A phenylalanine lay among the loops of the target, an NlpC/P60 domain-containing protein, offering its aromatic ring to a helical minibinder of 64 residues. The complexes described here were modelled, and every binding outcome is a prediction drawn from them, not a measurement.

Target sequence: MHKMNEPKNDSLGNQIVTEAIEWLGTPWFHGQSLKGIGTDCVGFIAGVGIKVGFLPHDFILENYERIPRNNFLVKLLDRLLDRVEGDLCKGDVLMFRKSGVNGHVGIYLGGGEYIHADSINGVIKTYIHECPPVLVYRVPVSGVVKL

Starting binder: MSRRRRRATRRERRKAARLVRRIAENGASPADLRRAERLLRAFNRSFSEEPLRELFRILRRLKQ

Predicted complex (target, then binder):
């Protein structure tokens, strides 16, 4: 049933949030994922995931375009994480639609805020109601990505 | 005009220069510093991302 009153993902969610906050202020650079030095939105998620352990340490996301085509990012997240509905949990990966493309992602922090690598401001916090997500993803209950 | 004639913005050039400073601050060898300076010059003359990728590769190695 449940092991306690809290789901397993809440504990991993706290680890995800704790790591993600350490990236605040990291400048934006396409295709990069180096805490404090440079990252883009996908690189930020990958860097956090490797550090907390839901992505393998040798995970590589190479040669993706600055603006993803053919719903590349949705397809990637569908393969790795679970789509969820209902209330947001800390550590959820949020997908945003910008300029007609599902091409931006961030991490839910709780309290109506998410953290993301913005192309102008780098890694910053933003309120959900300023830009609500179009899809929500959660790390599987196993604590690691699928496959 | 051609899209290939777009130059790096002042902000982009400053960001690239900051990467080279970070390389120097993280104990880069003289060879790494010379390579980083060549990459910065190449970036300042073009709008290609390849020199930036190489600068990050140097930095990632140094920060391990």
């Amino acid at each position: 049933m449940h092991k306690m009153n809290e789901p397993k993902n809440d504990s991993l969610g706290n680890q995800i949030v704790t790591e993600a906050i350490e990236w605040l202020g990291t400048p934006w650079f396409h295709g990069q994922s180096l805490k404090g030095i440079g990252t883009d939105c996908v690189g930020f998620i990958a860097g956090v995931g490797i550090k907390v352990g839901f992505l393998p340490h040798d995970f590589i996301l190479e040669n993706y375009e600055r603006i993803p085509r053919n719903n590349f990012l949705v397809k990637l997240l569908d393969r790795l994480l679970d789509r969820v509905e209902g209330d947001l949990c800390k550590g959820d990966v949020l997908m945003f639609r910008k300029s007609g493309v599902n091409g931006h992602v961030g991490i839910y922090l709780g309290g109506g805020e998410y953290i993301h690598a913005d192309s102008i401001n780098g890694v910053i916090k933003t309120y959900i109601h300023e830009c609500p997500p179009v899809l929500v993803y959660r790390v599987p209950v196993s604590g690691v990505v699928k496959l | 005009m051609s899209r290939r004639r777009r130059r790096a913005t002042r902000r982009e050039r400053r960001k690239a220069a900051r990467l080279v400073r970070r390389i120097a601050e993280n104990g880069a060898s003289p060879a790494d510093l010379r390579r980083a300076e060549r990459l910065l010059r190449a970036f300042n003359r073009s709008f290609s991302e390849e020199p930036l990728r190489e600068l990050f590769r140097i930095l990632r190695r140094l920060k391990q």

That ring, the target's Phe29, met the binder's first and third helices, as did the target's Ile37. Each mutant was compared with the parent, meaning the best design up to that point. All mutations were in the binder.

The first mutant combined Arg11→Tyr, Glu49→Asp and Phe56→Val. Arg11 had grazed the target's Ile120, Glu49 had formed a salt bridge with its Arg66, and Phe56, on the third helix, had rested against its Phe29, Gln32, Leu34, Ile37 and Gly38. The mutant was predicted to hold the target more loosely than the parent and was dropped. It had no reliable pose. Valine was probably too small to cover the ring's patch, though the other mutations may have contributed.

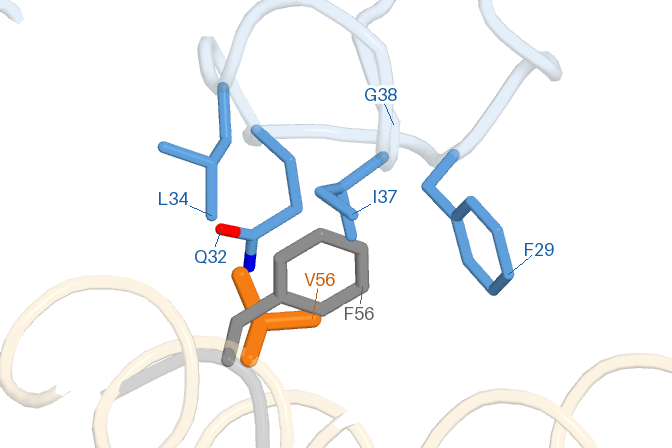
Phe56→Val on the parent's pose near target Phe29, Gln32, Leu34, Ile37 and Gly38, with the old side chain gray, the new one orange and target residues blue. The close-ups each come from a single predicted structure, whose polar contacts are dashed; the text goes by what most predictions agree on, which may be fewer bonds.

Next came Arg22→Thr and Gln64→Ala. Arg22, on the first helix, had hydrogen-bonded to the backbone of target Gly36 and lain against Ile37, while the terminal Gln64 had no lasting contact. The pair raised predicted affinity greatly, and this mutant became the parent. Thr22 only brushed target Ile37, Ala64 stayed clear, and binder Arg11 now packed against target Ile120. A shorter side chain may have let the helix settle better, but the contacts did not clearly explain so large a gain.

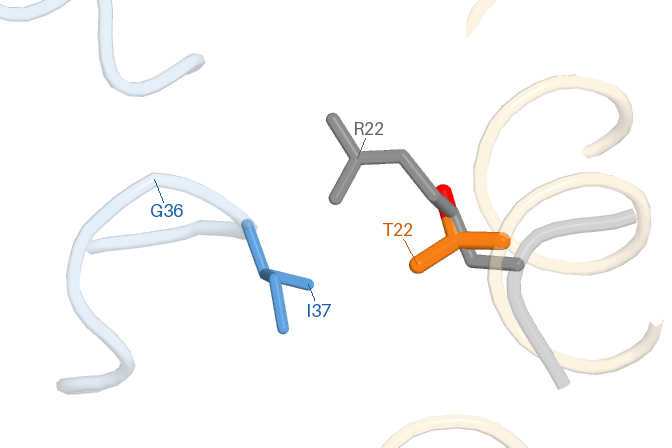
Arg22→Thr beside target Gly36 and Ile37.

Lys15→Val was paired with Arg60→Met. Lys15 had hydrogen-bonded to the backbone of target Trp28 and leaned on Phe29. In this parent, Arg60 had hydrogen-bonded to target Gln32 and leaned on Leu34. Modelled binding was far looser, with no dependable pose, and the parent stayed. Both old side chains offered a greasy stem with a polar tip, and neither replacement could supply the tip's hydrogen bond, a plausible cause.

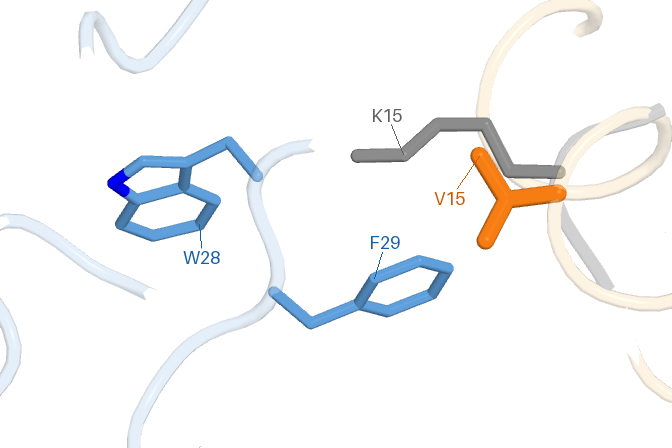
Lys15→Val on the parent's pose, with target Trp28 and Phe29.

Arg18→Tyr and Phe56→Asn changed a first-helix residue that skimmed target Pro27 and the ring lying between target Phe29 and Ile37. Predicted affinity stood far below the parent's, and the mutant was set aside. It could not be placed with confidence. A small polar amide would be a poor match for the largely hydrophobic patch under position 56, making that mutation the likelier cause.

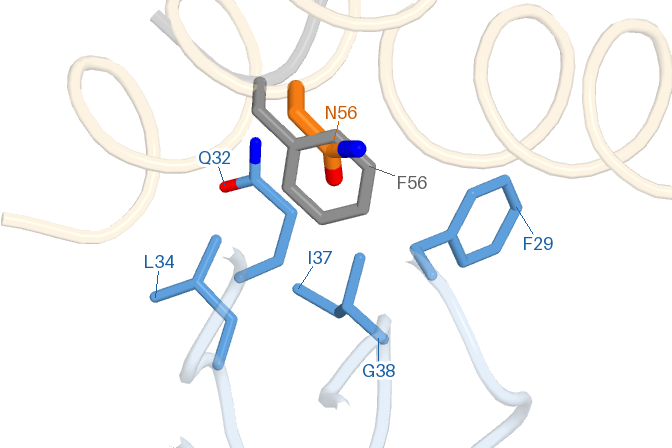
Phe56→Asn on the parent's pose, among target Phe29, Gln32, Leu34, Ile37 and Gly38.

Arg11→Glu came with Arg60→Phe. Arg11 had packed on target Ile120 and hydrogen-bonded to its backbone, and Arg60 had engaged target Gln32 and Leu34. The computed effect on binding was strongly unfavorable, so neither was kept. No trustworthy pose emerged. Glutamate and phenylalanine side chains cannot donate hydrogen bonds as arginine does, so the binder may have lost an anchor on each helix.

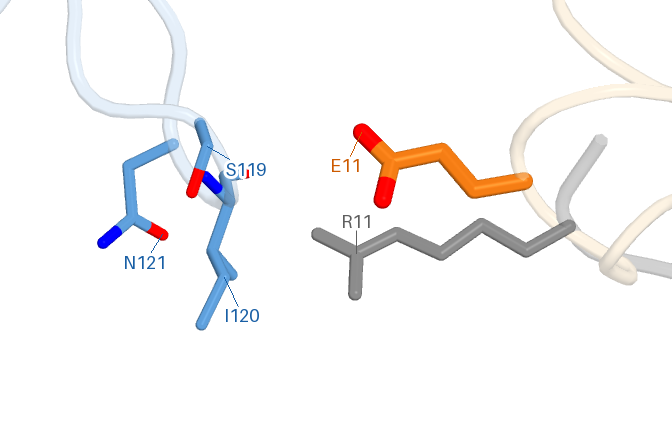
Arg11→Glu on the parent's pose, near target Ser119, Ile120 and Asn121.

Arg11→Leu and Arg18→Gly replaced the arginines that bonded to target Ile120 and lightly touched target Pro27, respectively. The complex was predicted to form less readily, and the parent was retained. The binder still docked, but neither new residue kept a lasting contact. The missing backbone hydrogen bond could account for this, as could glycine's tendency to loosen a helix.

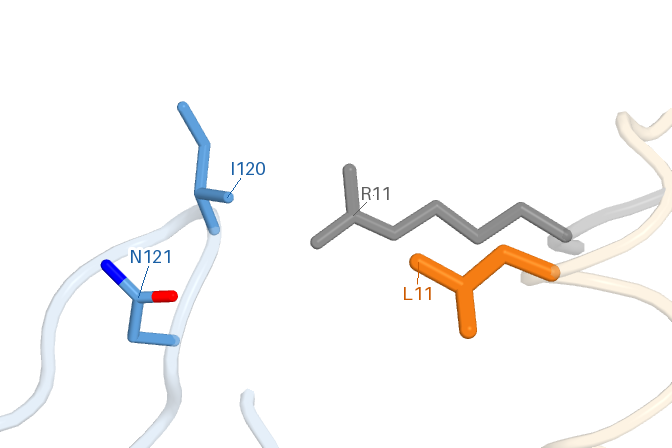
Arg11→Leu beside target Ile120 and Asn121.

Glu49→Gly, Phe56→Tyr and Arg60→Lys all fell on the third helix, altering the salt bridge to target Arg66, the ring beside target Phe29 and the hydrogen bond to target Gln32. This mutant was expected to hold on far more loosely and was discarded. Its pose was uncertain. Even these conservative swaps at 56 and 60 may have misfit, since tyrosine adds a hydroxyl and lysine has a shorter reach, but the glycine could also have weakened the helix.

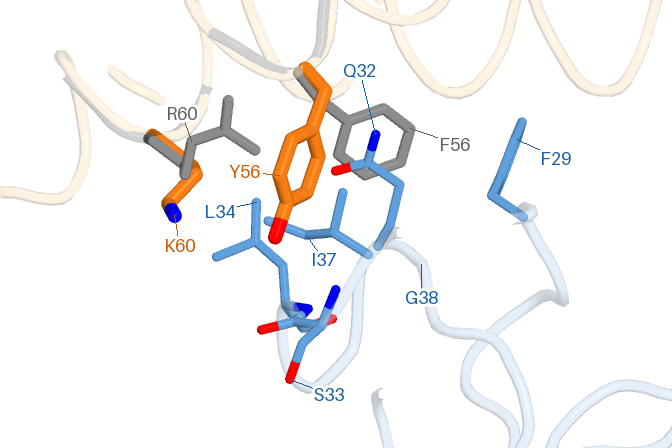
Phe56→Tyr and Arg60→Lys on the parent's pose, with target Phe29, Gln32, Ser33, Leu34, Ile37 and Gly38.

Leu19→Lys and Arg60→Leu exchanged a leucine that sat against target Phe29 and the arginine at target Gln32 and Leu34. They lowered predicted affinity sharply and were not kept. The model found no convincing placement. Lysine would bring a charge to a hydrophobic contact, while leucine could not bond to the glutamine, and either might have been enough.

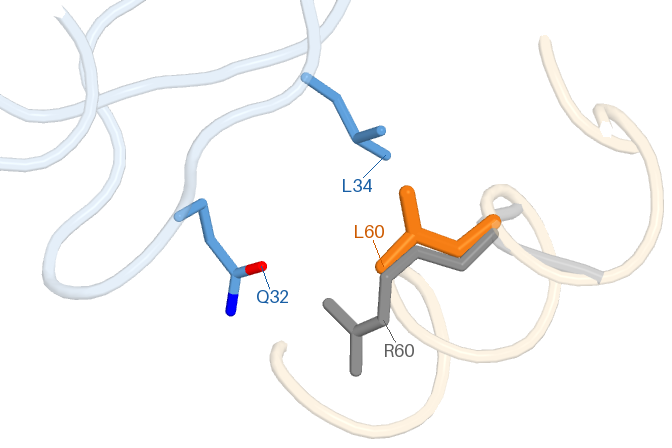
Arg60→Leu on the parent's pose, with target Gln32 and Leu34.

Arg18→Gly was then combined with Arg60→Trp, at the light contact with target Pro27 and the contacts with target Gln32 and Leu34. Predicted binding was much looser, without a reliable pose, and the parent stood. Gly18 had been present in an earlier mutant that still docked, which pointed toward position 60. A bulky, rigid indole probably could not mimic arginine's flexible reach.

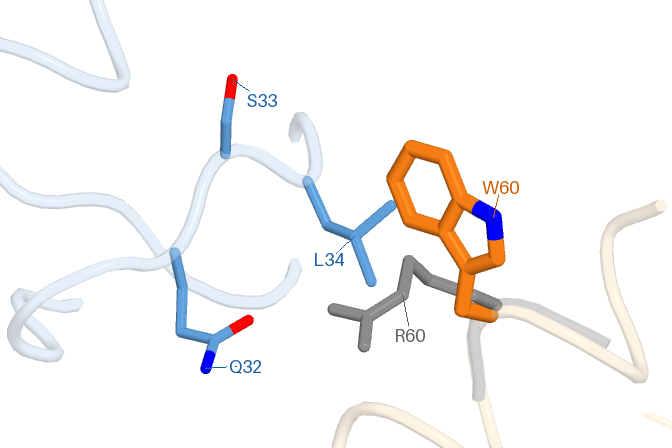
Arg60→Trp on the parent's pose, near target Gln32, Ser33 and Leu34.

Ala24→Arg on the first helix joined Leu33→Arg and Arg35→Glu on the second. None of the old residues had touched the target consistently. Computed affinity stood about level with that of the parent, which was kept. The new residues also stayed off the interface, presumably why their charges mattered little. Binder Arg11 stopped packing on target Ile120 at no evident cost.

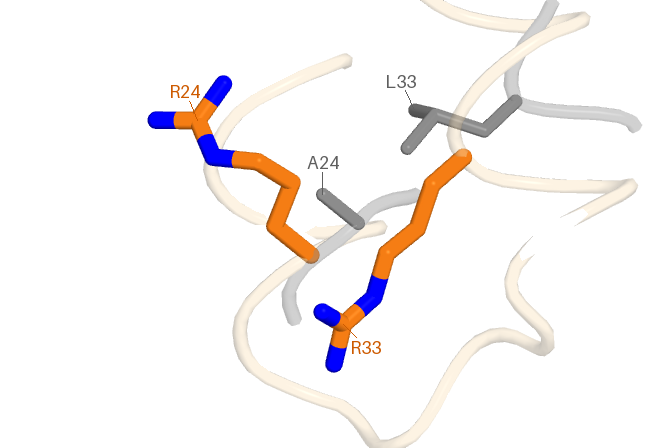
Ala24→Arg and Leu33→Arg, with no target residue close enough to be drawn.

Arg18→Thr and Leu52→Tyr altered the residue skimming target Pro27 and a third-helix leucine that had packed on target Phe29 in the starting design. The predicted effect was highly unfavorable, and both were dropped. The pose was unreliable. Tyrosine may have crowded the target's ring, and threonine is a weak helix former, but their effects could not be separated.

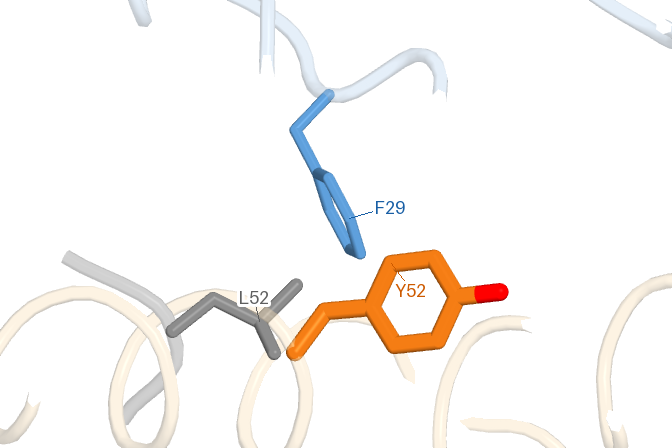
Leu52→Tyr beside target Phe29.

Arg18→Tyr was tried with Lys63→Ala. The old side chains had made only glancing contacts, with target Pro27 and Leu34 respectively. The complex was predicted to form far more readily, and this mutant became the parent. Tyr18 packed against target Pro27, Phe29 and Ile37 and hydrogen-bonded to the backbone of Gly36 and Ile37. Ala63 had no steady contact, and the binder lost the packing of Arg11 on target Ile120 and of Leu52 on target Phe29. Tyrosine was the likely source of the gain, its ring covering hydrophobic surface while its hydroxyl could reach exposed backbone. This also suggested that Asn56 had spoiled the earlier mutant carrying Tyr18.

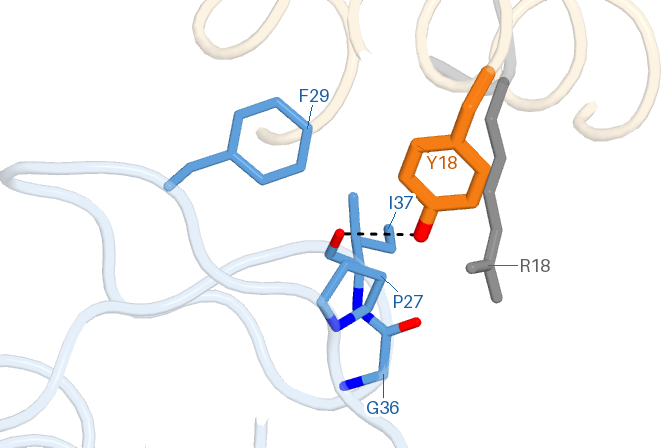
Arg18→Tyr among target Pro27, Phe29, Gly36 and Ile37.

Tyr18→Leu and Phe56→Leu replaced both aromatic residues that lay against target Phe29 and Ile37. The binder was predicted to grip far more loosely than the parent and was abandoned. No credible pose remained. Hydrophobicity alone seemed insufficient, as leucine lacks both a ring's broad face and tyrosine's hydroxyl.

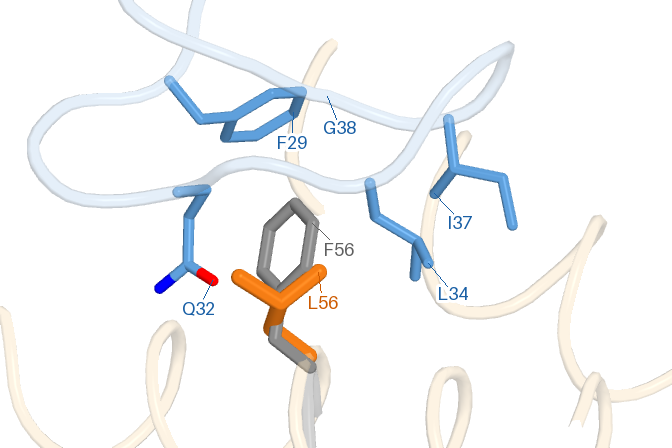
Phe56→Leu on the parent's pose, with target Phe29, Gln32, Leu34, Ile37 and Gly38.

Ala16→Ile, Tyr18→Arg and Thr22→Lys all lay on the first helix. Ala16 had been off the interface, Tyr18 had spanned target Pro27, Phe29, Gly36 and Ile37, and Thr22 had come to pack on target Ile37. Together they cut modelled affinity heavily, and the parent stayed. Ile16 and Arg18 made no lasting contact, and Lys22 merely grazed target Gly36. Binder Leu52 regained target Phe29, but Arg11 lost its hydrogen bond to target Ile120. Removing the tyrosine probably cost the most, and a long side chain at 22 may have added to the loss.

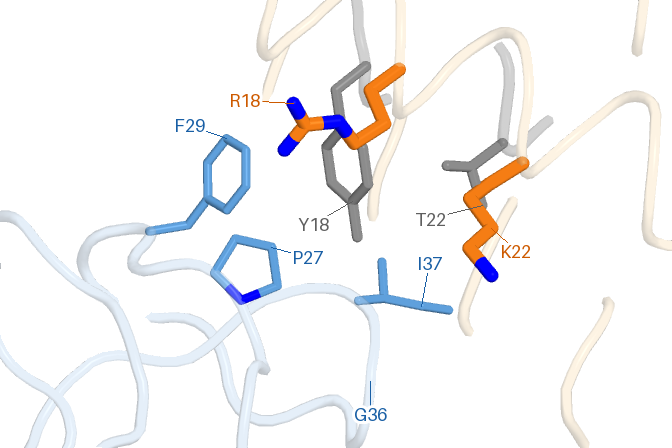
Tyr18→Arg and Thr22→Lys near target Pro27, Phe29, Gly36 and Ile37.

Tyr18→Met, Phe56→Asn and Leu59→Met changed the two rings and a third-helix leucine, all of which had pressed on target Ile37. Expected affinity stood far below the parent's, and the mutant was dropped. It had no well-defined pose. Flexible methionines and a polar asparagine probably could not rebuild the snug surface around that isoleucine.

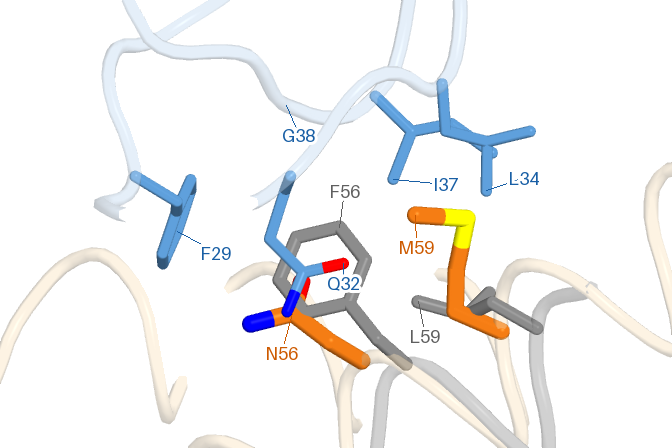
Phe56→Asn and Leu59→Met on the parent's pose, with target Phe29, Gln32, Leu34, Ile37 and Gly38.

Asn26→Leu, Ala28→Gly and Glu49→Met were made together. Asn26, on the first helix, and Ala28, in the following loop, had no lasting target contact, whereas Glu49 had paired with target Arg66. The predicted effect was favorable, and the mutant became the parent. Met49 packed against target His30, Leu26 just reached target Ile37, and Gly28 stayed clear. New nonpolar contact may have outweighed a salt bridge, which often contributes little when exposed to water, though no single mutation could be credited.

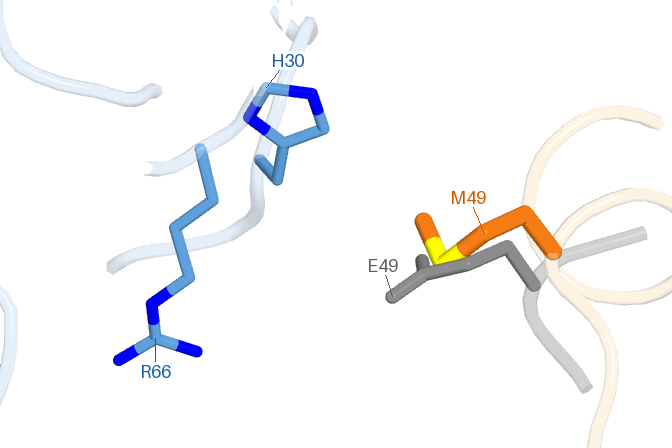
Glu49→Met with target His30 and Arg66.

That mutant was the best overall, with a confidently modelled interface and predicted binding far stronger than at the start. It carried Arg18→Tyr, Arg22→Thr, Asn26→Leu, Ala28→Gly, Glu49→Met, Lys63→Ala and Gln64→Ala.

Final binder: MSRRRRRATRRERRKAAYLVRTIAELGGSPADLRRAERLLRAFNRSFSMEPLRELFRILRRLAA

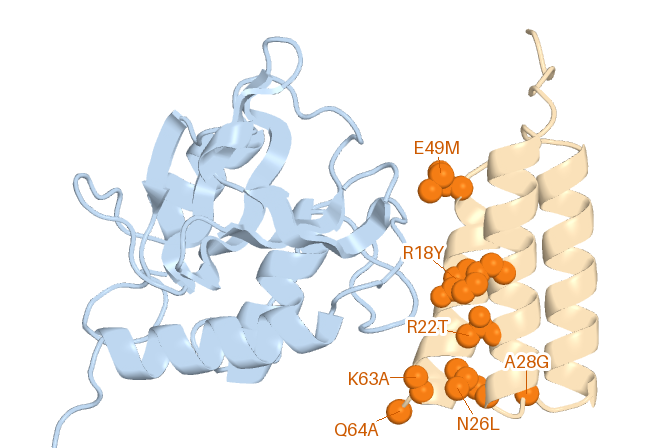
The final complex, with the target pale blue, the binder pale orange and side chains that differ from the start as orange spheres.

The predictions favored a binder that surrounded target Phe29 and Ile37 with rings, phenylalanine at 56 and a tyrosine at 18 that also bonded to the loop's backbone. Compact side chains completed the core, with Leu19 against target Phe29 and Thr22 and Leu59 against target Ile37, while Met49 covered target His30. Around this core they favored long hydrogen-bond donors: Lys15 to the backbone of target Trp28, Arg60 to target Gln32, and Arg11 to the target backbone at Ile120 or, in the final model, Ser119. The salt bridge to target Arg66 appeared dispensable, and the charge changes tried away from the interface made little difference.

Every mutant that replaced Phe56 or Arg60 lost its reliable pose, although each carried other mutations too. With the same caveat, the predictions argued against giving up Tyr18, removing the donors at 11 or 15, placing a long charged side chain at 19 or 22, or putting a bulky ring at 52.